Designing a minibinder for phosphopantetheine adenylyltransferase

This site on phosphopantetheine adenylyltransferase from Eubacteriales poses a mixed chemical problem. An exposed strand offers backbone hydrogen bonds, while the neighboring helices present hydrophobic side chains among charged ones, so a binder must cover the former without stranding the latter away from water. All structures and binding outcomes here are computed predictions, not measurements.

Target sequence: MKNTAIYPGSFDPFTNGHLDIVRKAAAIFNKVYVIIGTNATKKRSFTAEIMKPAIEKALLDNGLDNCEVCIYDGLVAEFAAEHNAGYMIRGLRNNMDYNYEENIAEINKLINPDLEYVYFRADNVAVSSSMVKELAYYGKDVGKYVPQAVLELFN

Starting design: SRRPLVIVDLPDDPLSGEIDIVLLFPGPDGRPETIRISASFNDESRGMNGEELQSDAVLDELLAPIRDEVDRRRVKATVKAILAGLEEYRRARQ

Modelled complex:
């Protein structure tokens, strides 16, 4: 039985919205892989190597002992097959529609047909990584929107 | 093909209220249809008992509107995994 899930994302930075989804998934699945995806075409504000220990600290601070943080630059559907993960976690925002989510799942189904998708609603007050970066650019305190361990990266 | 979407709506504490599992799938005319399964893992909420919801007979009845047999089987397995995981979460906190 594959009660293991993956939660891939750029996590640049990891936010309280991401943490909320991980916490909920950790209540359901025996193990959750939090996967920092490192697409070659995307410039990061925080390297995956800097972000990984910050996410690990945030998970530890929240008592999430069934999660593992991984850096991965390949196809996450293959990661799932290699690690016997049967579930893909995605956050769902109100502006997403059925057709968009089905198209993404269809591509991953070609790679790993056994991978099932489970969608979680993030907290209504969640702020995206892009918005966190924009607020920080304008000198605003972003401590409300990211875990403390992640906030420390903004120095 | 258009697989059903499985959406989980949990309170901050999954044991404090109703948990909703919402299944979004195409109906016979192609329009989106939903099934909402409300589960409870405490004695005070009005949703169906999460343990009772794991029975094949109950789930087969609730999931009948998903006409494709393969989709229905995959959704049933996913719903059972979610409910079983939450039941284990509950037991670990007792």
């Amino acid at each position: 039985m594959k009660n293991t899930a993956i939660y891939p994302g750029s996590f640049d930075p990891f936010t309280n919205g991401h943490l909320d989804i991980v916490r909920k998934a950790a209540a359901i699945f025996n193990k959750v892989y939090v996967i920092i995806g490192t697409n070659a075409t995307k410039k990061r504000s925080f390297t995956a190597e800097i972000m990984k220990p910050a996410i690990e600290k945030a998970l530890l601070d929240n008592g999430l002992d069934n999660c593992e943080v991984c850096i991965y630059d390949g196809l996450v559907a293959e990661f799932a097959a290699e690690h016997n993960a049967g579930y893909m976690i995605r956050g769902l925002r109100n502006n997403m529609d059925y057709n968009y989510e089905e198209n993404i799942a269809e591509i991953n189904k070609l790679i790993n047909p056994d991978l099932e998708y489970v969608y979680f609603r993030a907290d209504n007050v969640a702020v995206s990584s892009s918005m966190v970066k924009e607020l920080a650019y304008y000198g605003k305190d972003v401590g409300k929107y990211v875990p403390q361990a992640v906030l420390e990266l903004f120095n | 093909s258009r697989r059903p979407l499985v959406i989980v709506d949990l309170p901050d504490d999954p044991l404090s209220g109703e948990i909703d599992i919402v299944l979004l799938f195409p109906g016979p005319d192609g329009r989106p249809e939903t099934i909402r399964i409300s589960a409870s893992f405490n004695d005070e909420s009005r949703g169906m008992n999460g343990e009772e919801l794991q029975s094949d007979a109950v789930l087969d009845e609730l999931l009948a509107p998903i006409r494709d047999e393969v989709d229905r089987r995959r959704v049933k397995a996913t719903v059972k995994a979610i409910l079983a995981g939450l039941e284990e979460y509950r037991r670990a906190r007792q």

The 94-residue binder pairs its first strand with target Y119 through the backbones of V6 and V8. Its amino terminus lies by target Y98 and E102, and its third helix crosses target E116, Y87, I28 and A27. This design is the current lead until another outranks it.

The first trial combines V6→F and T78→Q, and ranks far worse than the current lead. Binder F6 keeps the strand pairing and adds packing against target V118, while Q78, in the third helix, hydrogen-bonds to target Y87. However, binder R74 and A81 lose their packing on target E116 and Y87, respectively. The larger side chains may displace the helix, though neither is tested alone.

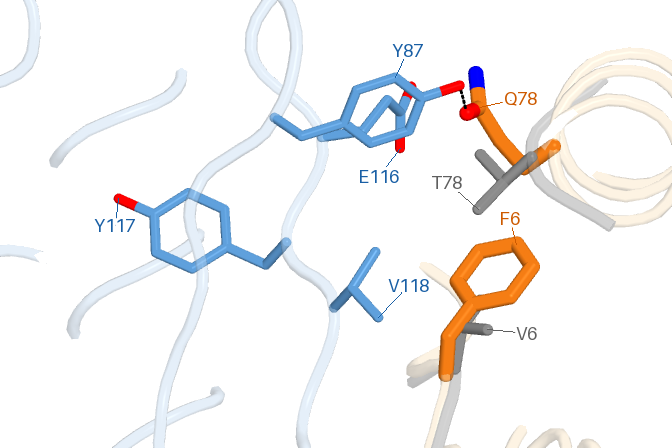
V6→F and T78→Q near target Y87, E116 and V118, with old side chains gray, new ones orange and target residues blue. These views use one predicted model apiece and draw its polar contacts as dashes; the description keeps to bonds found in a majority of the models.

Next, P26→L and G85→Q together score far below the current lead. Originally, binder P26 in the second strand grazes target Y98, and G85 in the third helix grazes target A27 and I28. The variant cannot be placed reliably on the target, so there are no new contacts to interpret.

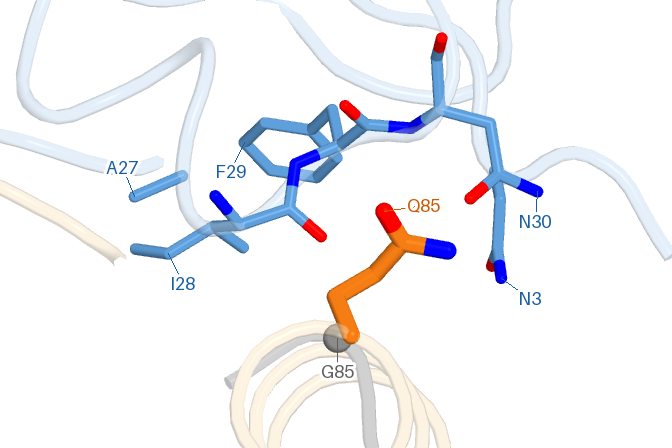
G85→Q, overlaid on the earlier design's pose, near target N3, A27 and I28.

The pair L10→D and L24→F is predicted to diminish binding greatly. Binder L10, in the loop after the first strand, rests against target K24 and I28, whereas aspartate hardly reaches K24. In the second strand, binder F24 retains target Y98 and adds M96. Lost hydrophobic cover at position 10 seems the likelier cost.

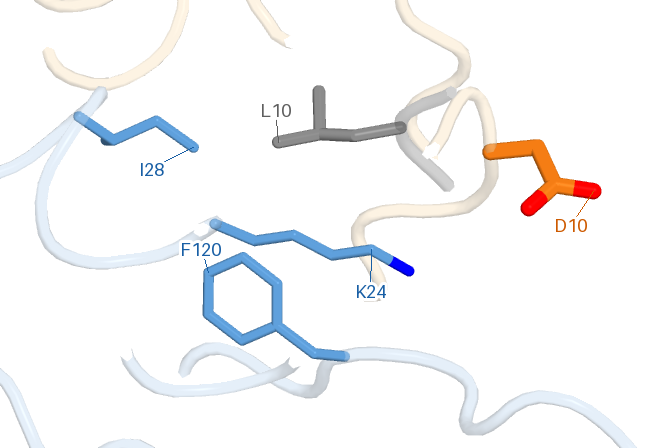
L10→D near target K24, I28 and F120.

With S1→R and L24→F, the design ranks about level with the current lead, which stays. The binder's terminal serine only brushes the target, and arginine finds no lasting partner. Binder F24 touches target Y98 lightly. Its apparent tolerance here points to L10→D as the problem in the previous trial.

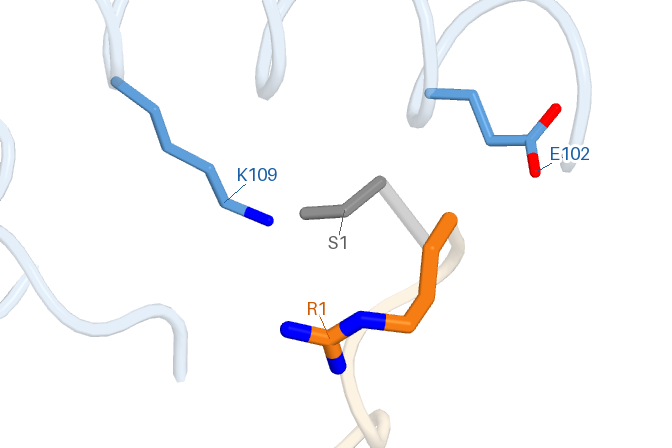
S1→R near target E102 and K109.

The single edit L86→Y is predicted to boost binding, and is carried into the current lead. Leucine at this third-helix position contacts target A27 and I28. Tyrosine contacts just I28, while binder R93 gains a salt bridge to target D65. The broad aromatic ring may seat the end of the helix more favorably.

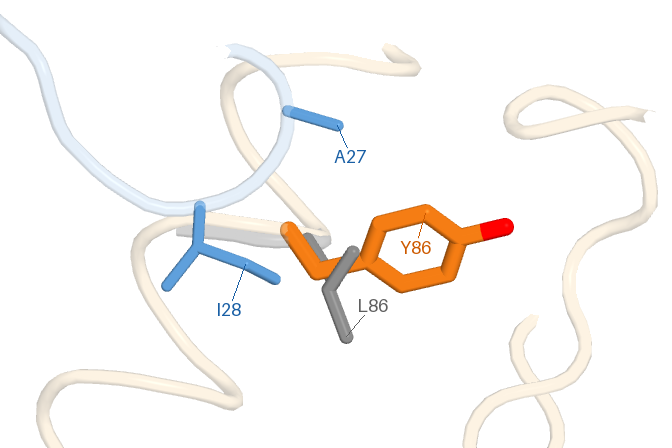
L86→Y beside target A27 and I28.

Adding L10→E and A77→T gives a design predicted to bind far worse. Glutamate lies against target K24, as leucine does in the current lead, and binder position 77 in the third helix skims target Y87 either way. These contacts do not explain the drop.

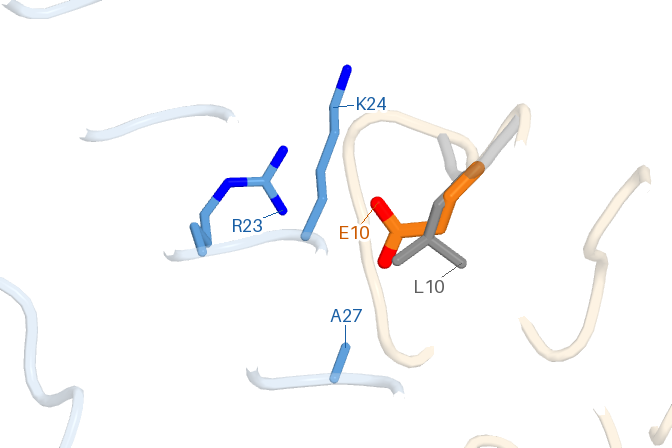
L10→E near target R23, K24 and A27.

On its own, D12→G scores below the current lead. This binder loop aspartate now sits near target D123, so removing it should relieve charge repulsion. Glycine makes almost no contact, however, and its flexibility may cost more than that relief is worth.

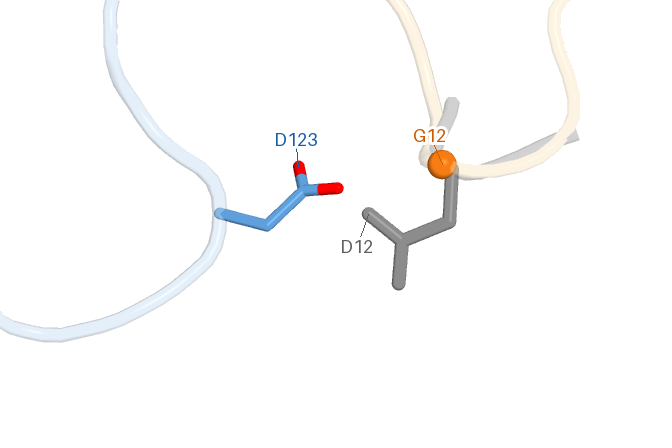
D12→G near target D123.

The combination of D12→K and P14→L ranks better, and both edits join Y86 in the current lead. The like-charge pairing with target D123 disappears, and binder K12 makes a backbone hydrogen bond with target R23. Further along the loop, where proline only grazed target A27, leucine packs against R23. Binder L10 also regains target I28. The loop appears better anchored, but the credit cannot be divided between the edits.

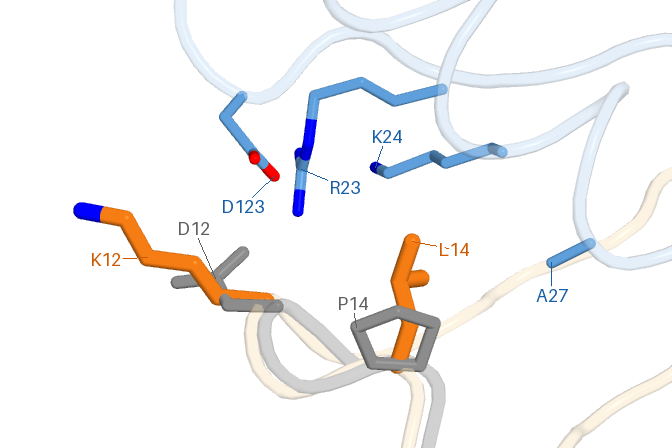
D12→K and P14→L near target R23, K24, A27 and D123.

The edit G85→S is predicted to be very harmful. Where glycine made only glancing contact, serine hydrogen-bonds to target N3 and the backbone of I28. Elsewhere, binder T78 loses target Y87 and binder L5 loses target E101. Even a small side chain may shift the closely approaching helix, an inference that also fits the trial containing G85→Q.

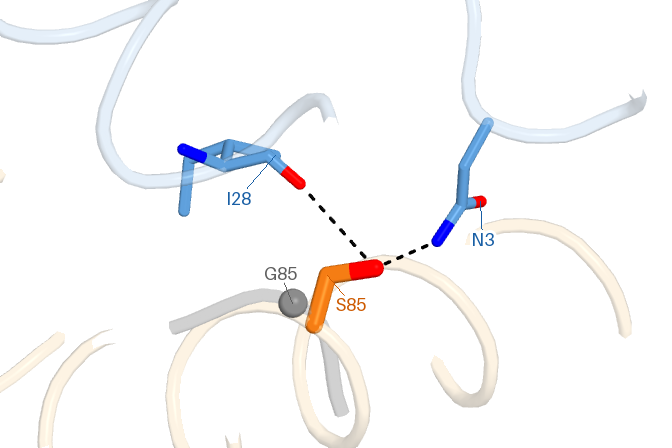
G85→S beside target N3 and I28.

Together, L24→G and Y86→F are predicted to be harmless, but are not carried forward. Binder F86 keeps the contact with target I28, suggesting that the ring matters more than the hydroxyl. Glycine gives up target Y98, and binder R2 and R3 lose contacts there too, at little apparent net cost.

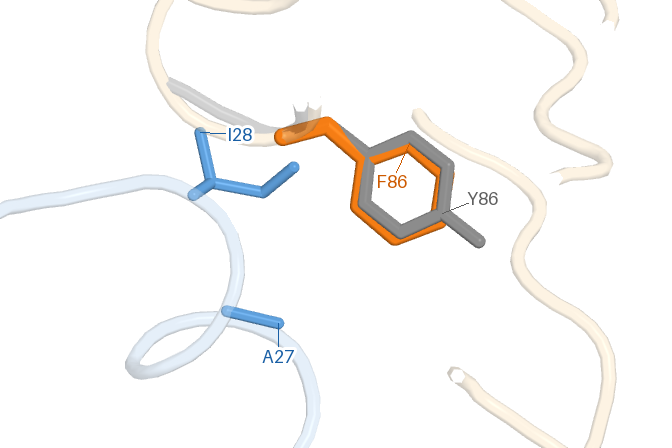
Y86→F beside target A27 and I28.

A design with R74→K and Y86→V is predicted to bind worse than the current lead. In the third helix, lysine preserves the salt bridge to target E116 but lacks arginine's hydrogen bond to the backbone of target P113. The short valine scarcely reaches target I28. Either loss could account for the result.

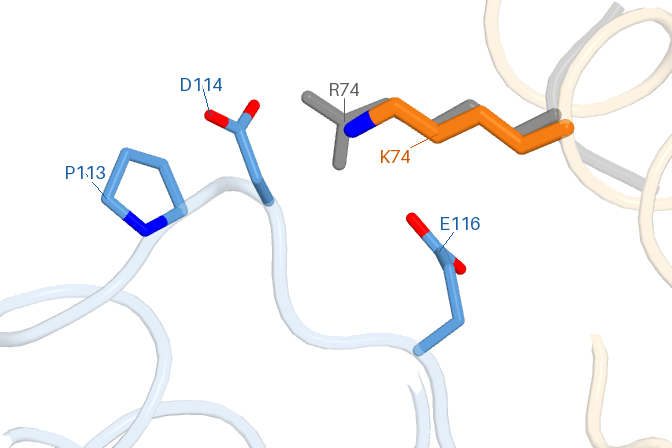
R74→K near target P113, D114 and E116.

The trial of L10→Y with Y86→L scores far below the current lead. Binder Y10 hydrogen-bonds to the backbone of target K24 but leaves I28, and binder K12 loses its bond to target R23. Leucine at 86 hardly meets target I28 and reverses an earlier gain, so both edits may contribute.

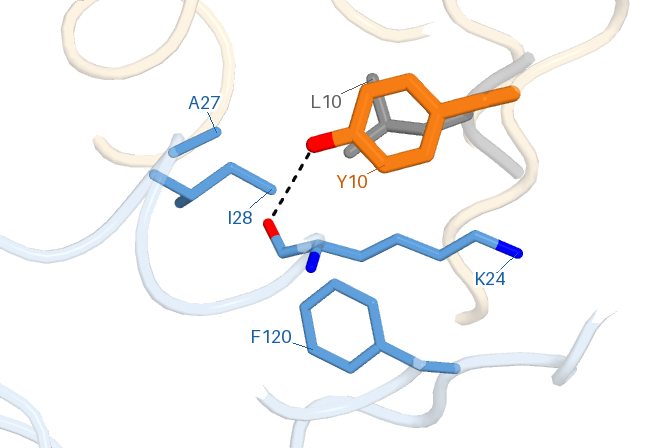
L10→Y near target K24, A27, I28 and F120.

Combining V6→I with L10→E is predicted to diminish binding sharply. Isoleucine maintains the backbone pairing with target Y119. Glutamate gives up leucine's hold on target K24 and I28, and the bond from binder K12 to target R23 again disappears. The visible damage centers on the loop, although a cost from I6 cannot be excluded.

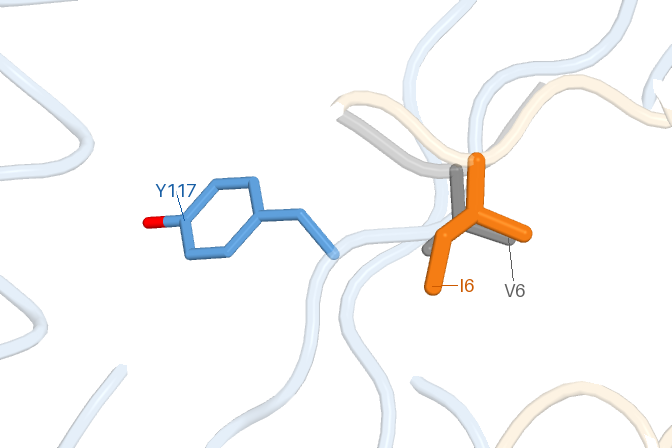
V6→I beside target Y117.

With P4→S and L10→R, the design ranks worse. Binder P4, just before the first strand, has only a faint contact with target Y98 to lose. Arginine at 10 makes no stable contact, and binder K12 and Y86 disengage from target R23 and I28, respectively. Neither charge seems able to replace leucine's hydrophobic fit.

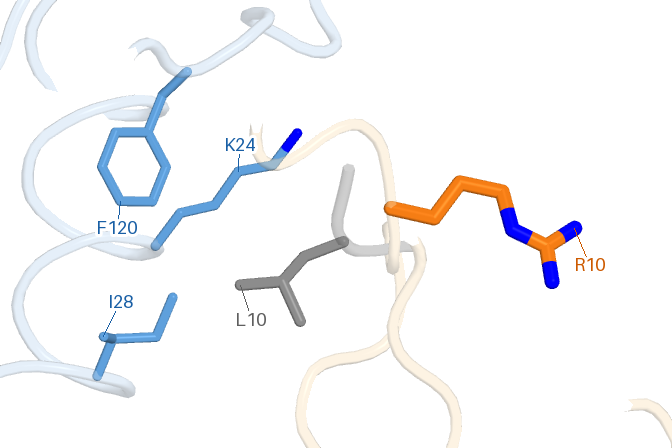
L10→R near target K24, I28 and F120.

Tested alone, Y89→H scores about the same as the current lead and is not kept. Histidine, late in the third helix, preserves tyrosine's packing on target A27 and adds a hydrogen bond to the backbone of target A26. Binder K12 loses its bond to target R23, perhaps offsetting that gain.

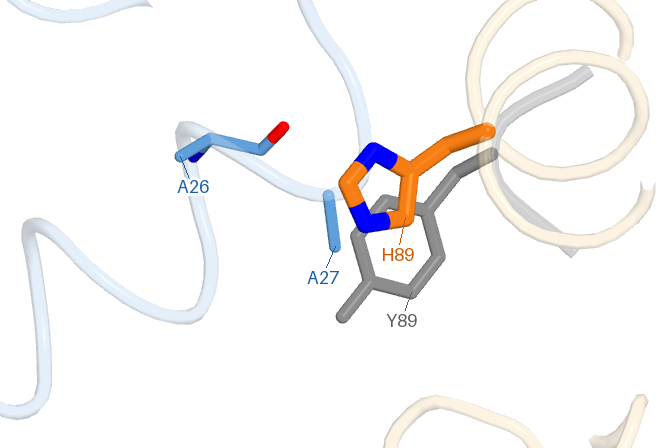
Y89→H beside target A26 and A27.

The edits R3→H and A81→K leave predicted binding about unchanged, and the current lead stands. Histidine loses arginine's hydrogen bonds to the backbones of target P113 and L115, but also avoids the like charge of target K109. In the third helix, binder K81 packs against target N3 and Y87, which alanine only brushed. Gains and losses may cancel.

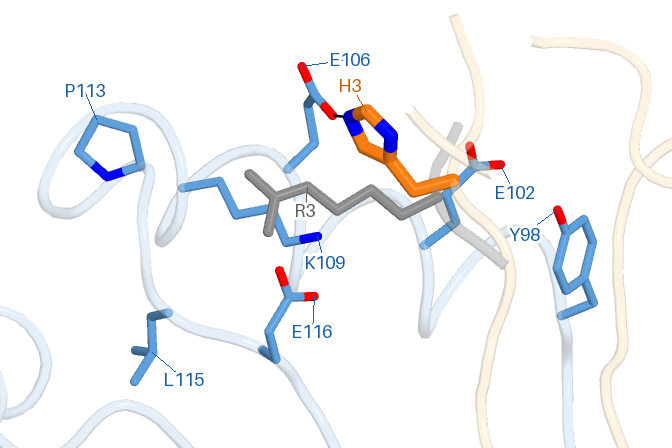
R3→H near target Y98, E102, K109, P113 and L115.

The best design overall carries D12→K, P14→L and L86→Y. It ranks far better than the starting design, and its interface is predicted with confidence.

Final design: SRRPLVIVDLPKDLLSGEIDIVLLFPGPDGRPETIRISASFNDESRGMNGEELQSDAVLDELLAPIRDEVDRRRVKATVKAILAGYEEYRRARQ

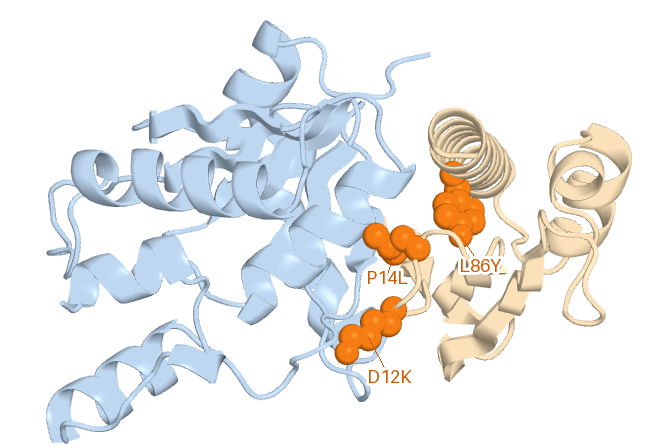
The final complex, with the target pale blue, the binder pale orange and the side chains from D12→K, P14→L and L86→Y as orange spheres.

The predictions favor a binder that pairs with target Y119 through the backbones of positions 6 and 8, and surrounds target I28 with hydrophobic side chains. That means leucine at 10, isoleucine at 82 (never varied) and an aromatic ring at 86, with glycine at 85 apparently leaving room for the helix to approach. Lysine at 12 and leucine at 14 are favored as a pair against target R23. Binder R74 and T78 hold target E116 and Y87, though each is changed only alongside another edit. Binder positions 1, 3, 24, 81 and 89 appear more tolerant.

The predictions disfavor a side chain at 85, glycine at 12 and an aliphatic residue at 86. They also disfavor a charged residue or tyrosine at 10, on repeated evidence from paired edits. An added hydrogen bond is not enough to improve predicted binding when it comes at the expense of existing packing.